# Fitting a helical minibinder to ApaG

The site on ApaG, a Co2+/Mg2+ efflux protein from a Myxococcales bacterium, posed a problem of mixed chemistry. Its strands carried greasy and aromatic side chains among charged ones, so a binder had to cover nonpolar surface without stranding polar groups.

Target sequence: MSRRQHGILVTARAQYIPEQSDPAQHRWFFAYRVRILNQGHFPAKVLRRHWVISNGRGEVEEIEGEGVIGATPWLPPTAAFEYTSFCPLPTPNGMMRGGLSLVRDDGQEFQVEIPAFELVSSEELLQ

Starting 90-residue binder: QEEEEEKERIIILASVIKNLLEMVEYMEEEGEDGLLEELKKALEKALRAYEAYENGDIDSEEVMKAFKEAIKLILKNYDKLKPDFYKFML

Co-folded model of the target and the binder:
């Protein structure tokens, strides 16, 4: 799922990693990738991110932090920043959604959404 | 197809492990801990295995085993690491 706002295109998706999971211990390992592309005409800097993470039991966590994976990337027009991380869940399914705060070179801050994406194990996919 | 999907998982996991090492190095700047040294050694060993895999010196099963050992140690200690994981990794 991708979302374009203020000339910033954000895509995110998860991948189930069975080799790092242990369902007997109630642990499902999902890697995820986020790509942030500036399709606008002006540069922007990524300052902060926010996540809302839910699992298959309906439990929700909200996380806020500065930067993305230890960085506050500067994105001139056409530039992209991509990073990977992981999200362990106590259930075989869940969802992540969130947002990014960015700033233009004139000091104006703005928000863009990170579109929701599902965390689904191969055992939950029946097709 | 299955071989290509496994290669993709190895590539994404290598990136995850590199970022975990950066997190541990960040945490070491905040204070020394025997756990952090143990985690750092395991993550560095996993990255050396990835280099060997890229060079053709070991196969996909061997590198995935090294990744599993490092990530298993991270997850075993997840409750202790959670605040820094939330701050840095998520």
């Amino acid at each position: 799922m991708s979302r374009r706002q203020h000339g910033i295109l954000v895509t995110a998706r998860a991948q189930y990693i069975p080799e790092q999971s242990d369902p007997a211990q109630h642990r499902w390992f999902f890697a995820y990738r986020v790509r942030i592309l500036n399709q606008g005409h002006f540069p922007a800097k990524v300052l902060r991110r926010h996540w809302v993470i839910s699992n298959g039991r309906g439990e929700v966590e909200e996380i806020e932090g500065e930067g993305v994976i230890g960085a506050t990337p500067w994105l001139p027009p056409t530039a992209a920043f991509e990073y990977t991380s992981f999200c362990p869940l106590p259930t075989p399914n869940g969802m992540m959604r969130g947002g990014l705060s960015l700033v233009r070179d004139d000091g104006q801050e703005f928000q863009v959404e990170i579109p929701a994406f599902e965390l689904v194990s191969s055992e939950e996919l029946l097709q | 197809q299955e071989e290509e999907e496994e290669k993709e998982r190895i590539i994404i996991l290598a990136s995850v492990i590199k970022n975990l090492l950066e997190m541990v190095e960040y945490m070491e700047e905040e204070g020394e801990d025997g756990l952090l040294e143990e985690l750092k050694k395991a993550l560095e060993k996993a990255l050396r295995a990835y280099e060997a895999y890229e060079n053709g010196d070991i196969d996909s099963e061997e590198v995935m085993k090294a990744f599993k050992e490092a990530i298993k140690l991270i997850l075993k200690n997840y409750d202790k690491l959670k605040p820094d994981f939330y701050k840095f990794m998520l």

All structures and outcomes here were computed, and none was measured. Each mutant was compared with the parent, the best design up to that point, and its mutations were kept only if it ranked better.

## 1. Binder positions 9 and 88

The first mutant changed arginine 9 to asparagine and phenylalanine 88 to glutamine. Arg9 had formed a salt bridge with target Glu19, and Phe88 had rested on target Ile69 and Gly70. It ranked far worse. Asn9 hydrogen-bonded to target Gln15 and Glu19, while Gln88 only grazed the surface. Losing the charge pair, the packing or both probably explained the drop.

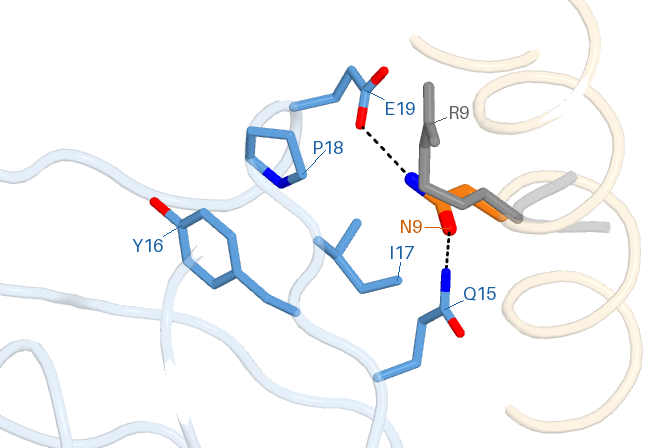
Arginine 9 (gray) to asparagine (orange), with target Gln15, Ile17 and Glu19 (blue). Only one of the repeated predictions is pictured each time, with dashes for its possible hydrogen bonds; the text counts only contacts that most of the models share.

## 2. Binder positions 88 and 90

Phenylalanine 88 to valine removed the ring beside target Ile69, while leucine 90 to phenylalanine enlarged a residue touching target Tyr32 and Ile63. The ranking hardly moved. Val88 made little contact, but Phe90 also reached target Trp51, Ile53 and Met96, so gain and loss may have cancelled.

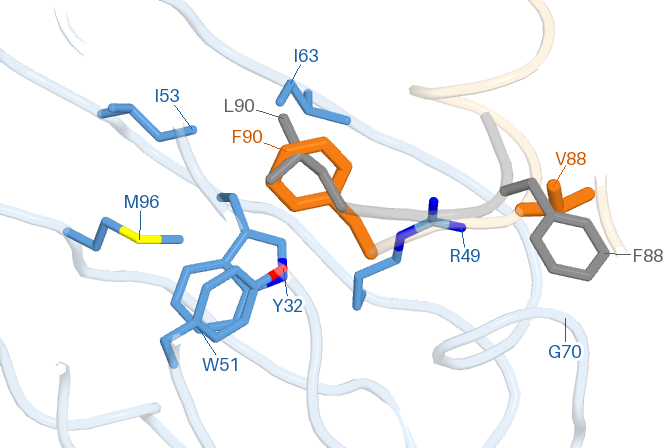
Leucine 90 to phenylalanine and phenylalanine 88 to valine, with target Tyr32, Trp51 and Gly70.

## 3. Binder positions 12 and 78

Next came isoleucine 12 to alanine and tyrosine 78 to tryptophan. Ile12 had touched target Ala31 and Thr84, and Tyr78 target Pro88. This mutant came out ahead in the prediction and became the parent. Ala12 made little contact, whereas Trp78 spanned target Phe86 and Pro88. The broader ring plausibly helped, though neither mutation was tested alone.

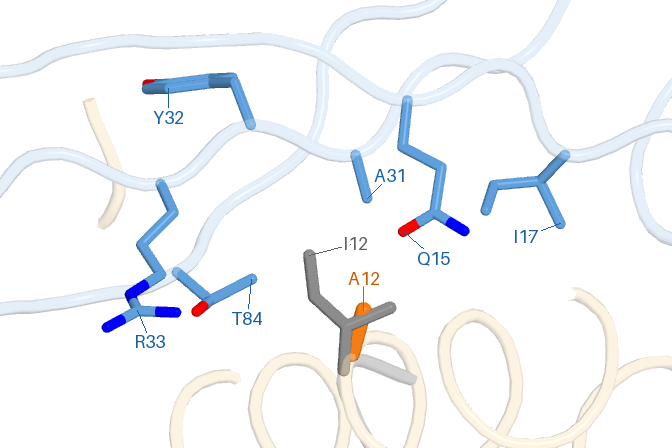
Isoleucine 12 to alanine, with target Gln15, Ala31 and Thr84.

## 4. Binder positions 6 and 75

Glutamate 6 to aspartate accompanied leucine 75 to arginine. Glu6 had sat near target Glu19, and Leu75 against target Arg27, Phe29 and Pro88. The pair was expected to hurt. Asp6 remained beside a like charge, and Arg75 touched only target Arg27, probably trading nonpolar contact for repulsion.

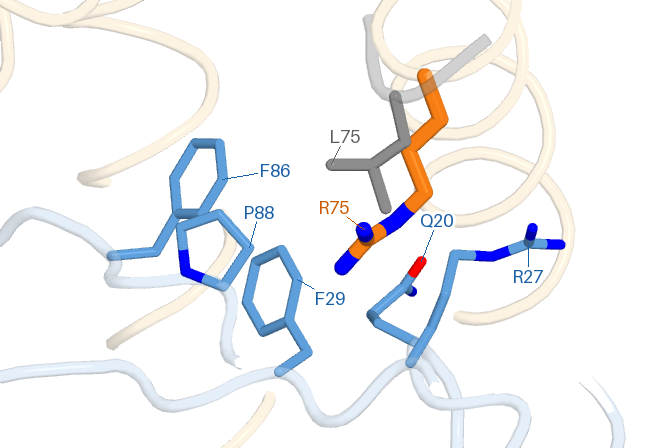
Leucine 75 to arginine, with target Arg27, Phe29 and Pro88.

## 5. Binder positions 88 and 89

Phenylalanine 88 to methionine and methionine 89 to leucine replaced neighbours that both leaned on target Ile69. The mutant ranked level with the parent. Met88 made a backbone hydrogen bond to target Gly70, and Leu89 still touched target Ile69 and bonded to Ser85, which perhaps sufficed.

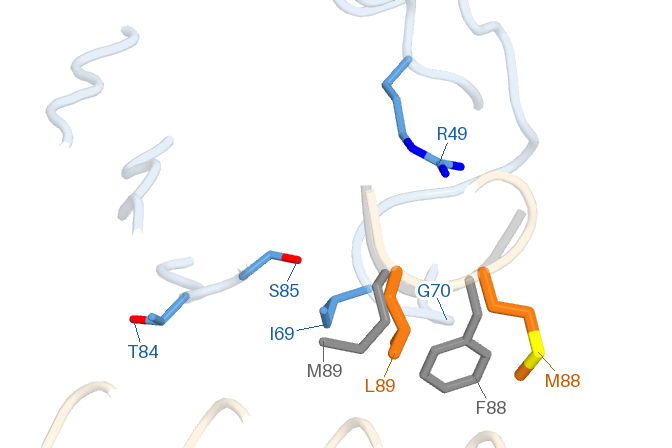
Methionine 89 to leucine and phenylalanine 88 to methionine, with target Ile69, Gly70 and Ser85.

## 6. Binder positions 78 and 90

This mutant changed tryptophan 78 to glutamine and leucine 90 to glutamine. Trp78 had covered target Phe86 and Pro88, and Leu90 target Tyr32 and Ile63. It came out far behind in the prediction. Gln78 found no lasting contact, and Gln90 kept only target Ile63. Polar amides were probably poor substitutes on these nonpolar patches.

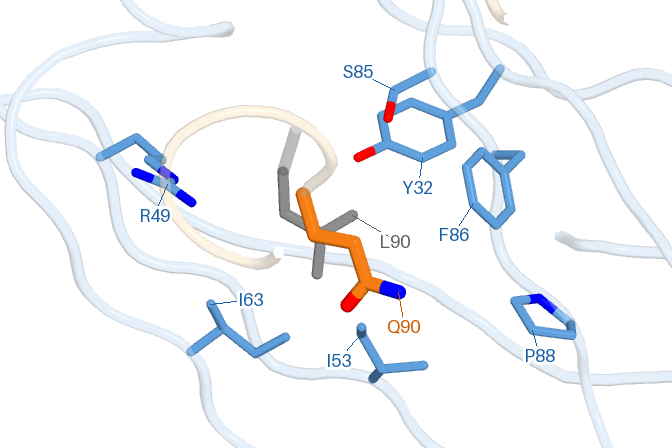
Leucine 90 to glutamine, with target Tyr32, Ile53 and Ile63.

## 7. Binder positions 16 and 88

Valine 16 to glutamine was paired with phenylalanine 88 to valine. Val16 had lain against target Thr84, Ser85 and Phe86, and Phe88 against target Ile69 and Gly70. The result ranked far worse. The binder shifted, with Gln16 hydrogen-bonding to target Ser85 and Val88 losing touch. Since Val88 had been tolerated in mutant 2, Gln16 was the likelier cause.

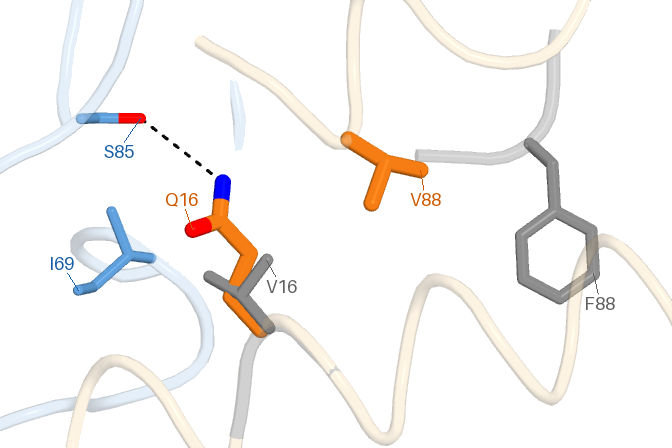
Valine 16 to glutamine and phenylalanine 88 to valine, with target Ile69 and Ser85 and the old binder overlaid on the new pose.

## 8. Binder positions 16 and 90

Valine 16 to lysine altered the contact with the target strand around Ser85, and leucine 90 to asparagine the contact with target Tyr32 and Ile63. Together they were expected to hurt greatly. The binder could not be placed reliably, leaving no contacts to interpret, though burying charged or polar groups is generally costly.

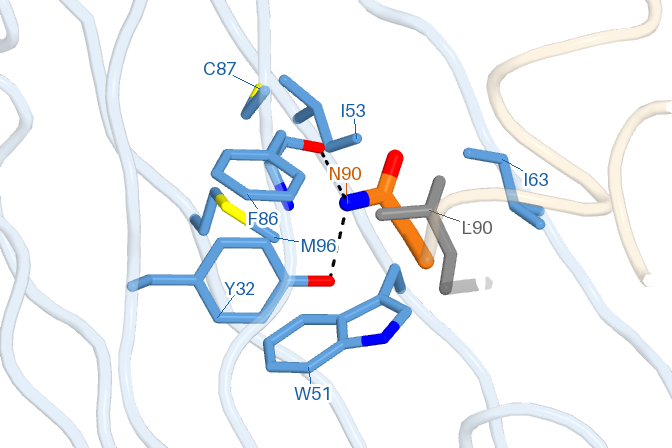
Leucine 90 to asparagine, with target Tyr32, Trp51 and Ile63.

## 9. Binder positions 12 and 71

Alanine 12 to leucine came with isoleucine 71 to methionine. Ala12 had scarcely reached the target, while Ile71 had touched target Gln20 and Phe29. The prediction was essentially unchanged. Leu12 met target Gln15, Ala31 and Thr84, and Met71 added target Phe86, but the extra packing brought no evident benefit.

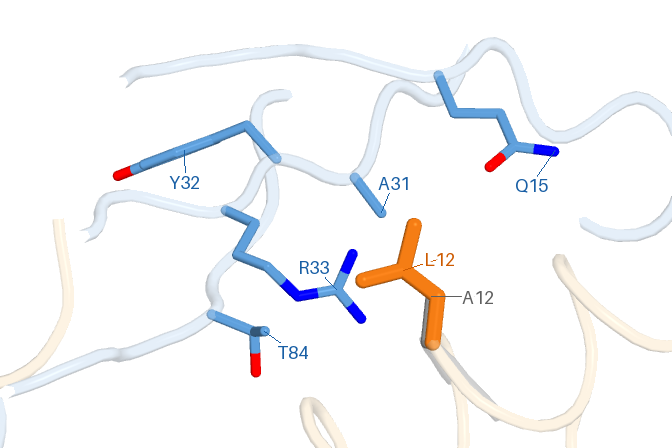
Alanine 12 to leucine, with target Gln15, Ala31 and Thr84.

## 10. Binder positions 75 and 90

The mutations were leucine 75 to aspartate, beside target Arg27, Phe29 and Pro88, and leucine 90 to phenylalanine, beside target Tyr32 and Ile63. The mutant ranked about the same. Asp75 formed a salt bridge with target Arg27, and Phe90 packed more widely. Either may have offset the lost Leu75 contacts.

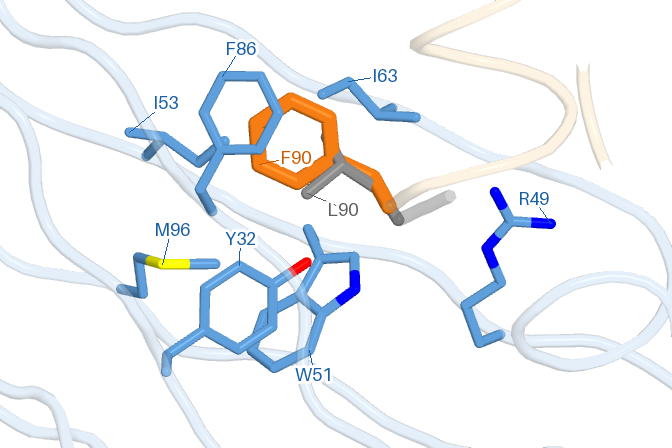
Leucine 90 to phenylalanine, with target Tyr32, Trp51 and Met96.

## 11. Binder positions 5 and 90

Glutamate 5 to glutamine changed a residue that merely brushed target Gln15, while leucine 90 to phenylalanine recurred beside target Tyr32 and Ile63. Neither mutant nor parent came out ahead. Gln5 stayed peripheral, suggesting that the reach of Phe90 to target Trp51, Ile53 and Met96 added little itself.

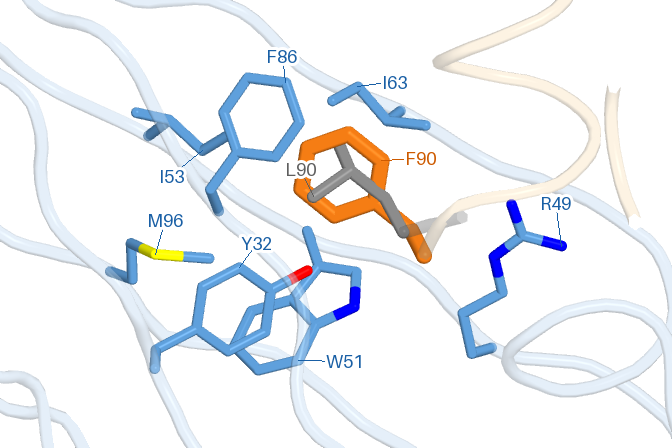
Leucine 90 to phenylalanine, with target Trp51, Ile53 and Ile63.

## 12. Binder positions 64 and 89

Methionine 64 to phenylalanine joined methionine 89 to valine. Met64 had touched target Glu19, and Met89 target Ile69 and Ser85. This combination ranked worse. Phe64 still met target Glu19, but Val89 kept only its backbone bond to target Ser85. Valine may have been too short where leucine had served.

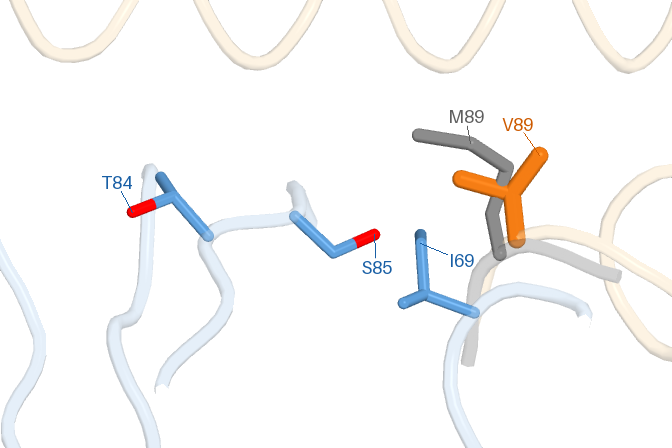
Methionine 89 to valine, with target Ile69, Thr84 and Ser85.

## 13. Binder positions 5 and 90

Glutamate 5 to lysine reversed a charge near target Gln15, and leucine 90 to arginine replaced the side chain on target Tyr32 and Ile63. The ranking held steady. Lys5 remained marginal, while Arg90 lay along target Tyr32, Trp51 and Ile53 and hydrogen-bonded to the backbone of target Phe86. Its long hydrocarbon stem apparently stood in for leucine.

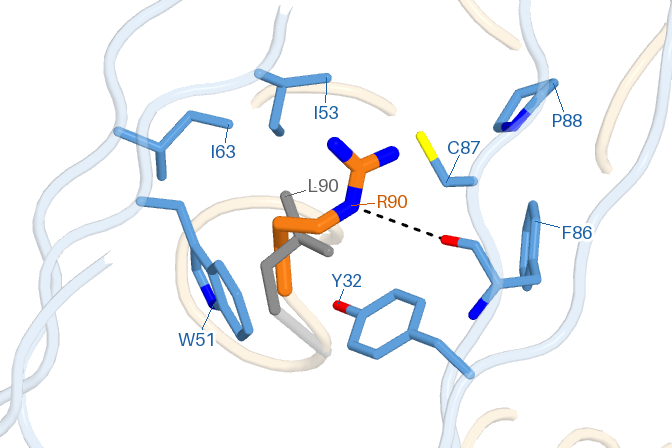
Leucine 90 to arginine, with target Tyr32, Trp51 and Phe86.

## 14. Binder positions 71 and 87

Isoleucine 71 to glutamine was combined with lysine 87 to tyrosine. Ile71 had rested on target Gln20 and Phe29, and the Lys87 backbone had bonded to target Arg49. The mutant came out behind in the prediction. Those contacts survived, and Gln71 added a hydrogen bond to target Gln20. Packing lost elsewhere, including that of binder Trp78 on target Phe86, may have mattered more.

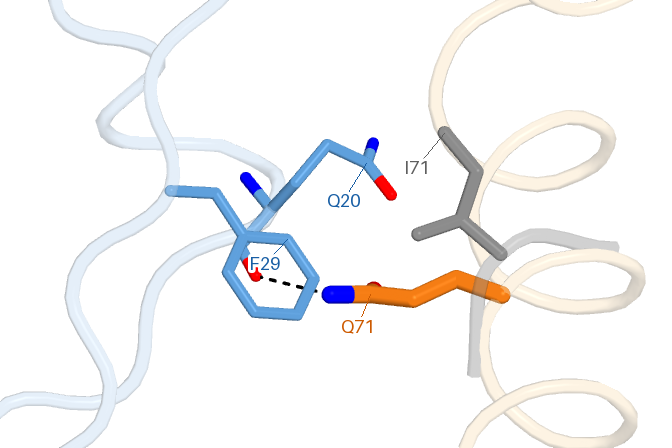
Isoleucine 71 to glutamine, with target Gln20 and Phe29.

## 15. Binder positions 16 and 86

This mutant changed valine 16 to isoleucine and tyrosine 86 to aspartate. Val16 had touched target Thr84, Ser85 and Phe86, while Tyr86 had contacted target Ile63 and hydrogen-bonded to target Glu61. It ranked better and became the parent. Ile16 additionally reached target Ala31, while Asp86 kept target Ile63 but sat near the like charge of Glu61. Fuller packing by Ile16 was a plausible reason, although the mutations were never separated.

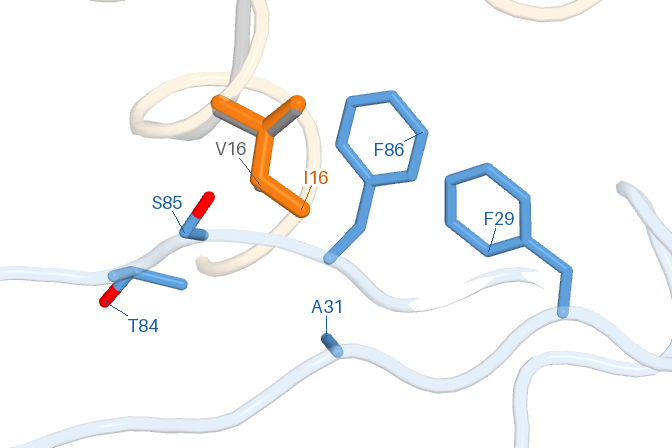
Valine 16 to isoleucine, with target Ala31, Thr84 and Phe86.

## 16. Binder positions 64 and 86

Methionine 64 to serine came with aspartate 86 to phenylalanine. Met64 had leaned on target Glu19, and Asp86 on target Ile63. The changes were expected to hurt. Ser64 made scant contact, while the binder's new Phe86 lay against target Glu61 and Ile63. Losing methionine may have outweighed any relief of repulsion.

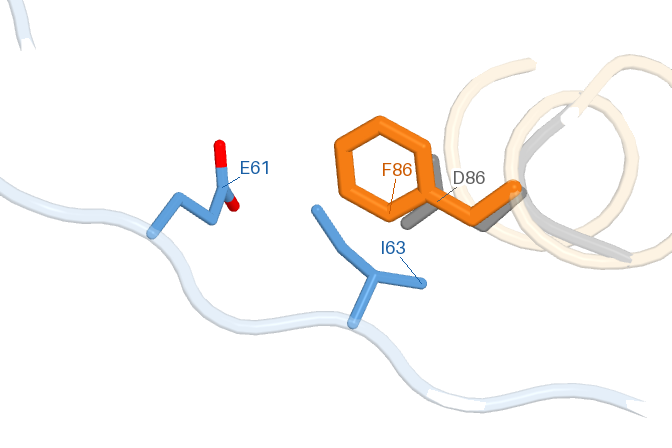
Aspartate 86 to phenylalanine, with target Glu61 and Ile63.

## 17. Binder positions 64 and 86

Methionine 64 to glutamine and aspartate 86 to serine revisited the residues on target Glu19 and Ile63. The mutant ranked worse. Gln64 kept its contact and hydrogen-bonded to target Gln20, but Ser86 retained only a backbone bond to target Arg49. Reduced packing may have contributed, though the contacts gave no clear answer.

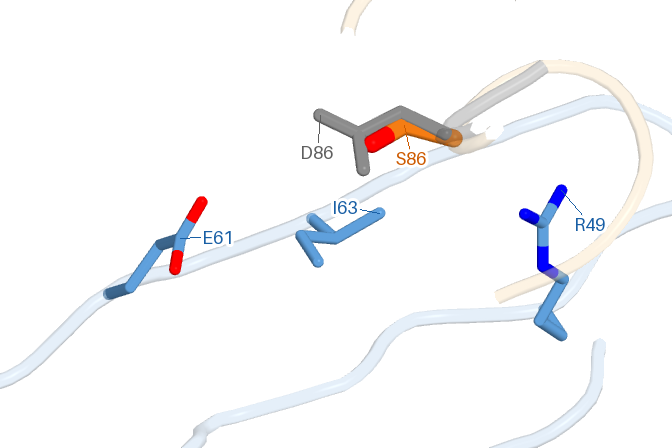
Aspartate 86 to serine, with target Arg49, Glu61 and Ile63.

## What the predictions favored

Mutant 15 was the best overall, ranking far better than the start with a confidently predicted interface. It carried isoleucine 12 to alanine, valine 16 to isoleucine, tyrosine 78 to tryptophan and tyrosine 86 to aspartate.

Final sequence: QEEEEEKERIIALASIIKNLLEMVEYMEEEGEDGLLEELKKALEKALRAYEAYENGDIDSEEVMKAFKEAIKLILKNWDKLKPDFDKFML

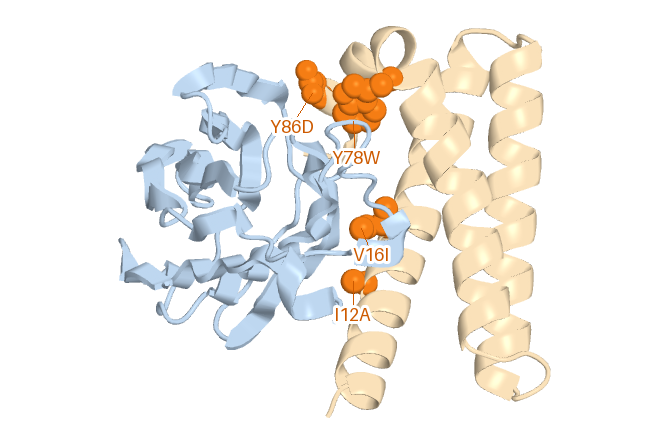
The final complex, with the target pale blue, the binder pale orange and side chains that differ from the start as orange spheres.

Because mutations came in pairs, preferences at single positions remained inferences. The predictions favored a nonpolar core on the binder's first and third helices: a branched aliphatic residue at 16 and a broad aromatic at 78, supported by Leu13, Leu20, Ile71 and Leu75. Together these covered target Phe29, Ala31, Phe86 and Pro88. At the edge, they favored binder Arg9 and Met64 against target Glu19.

Binder residues 86 to 90 supplied backbone hydrogen bonds, with aspartate at 86 in the best design, methionine or leucine accepted at 89, and leucine, phenylalanine or arginine at 90. Mutants fared worse when they carried polar side chains at binder positions 16, 71 or 78, amides at 90, valine at 89, or a positive charge at 75 facing target Arg27.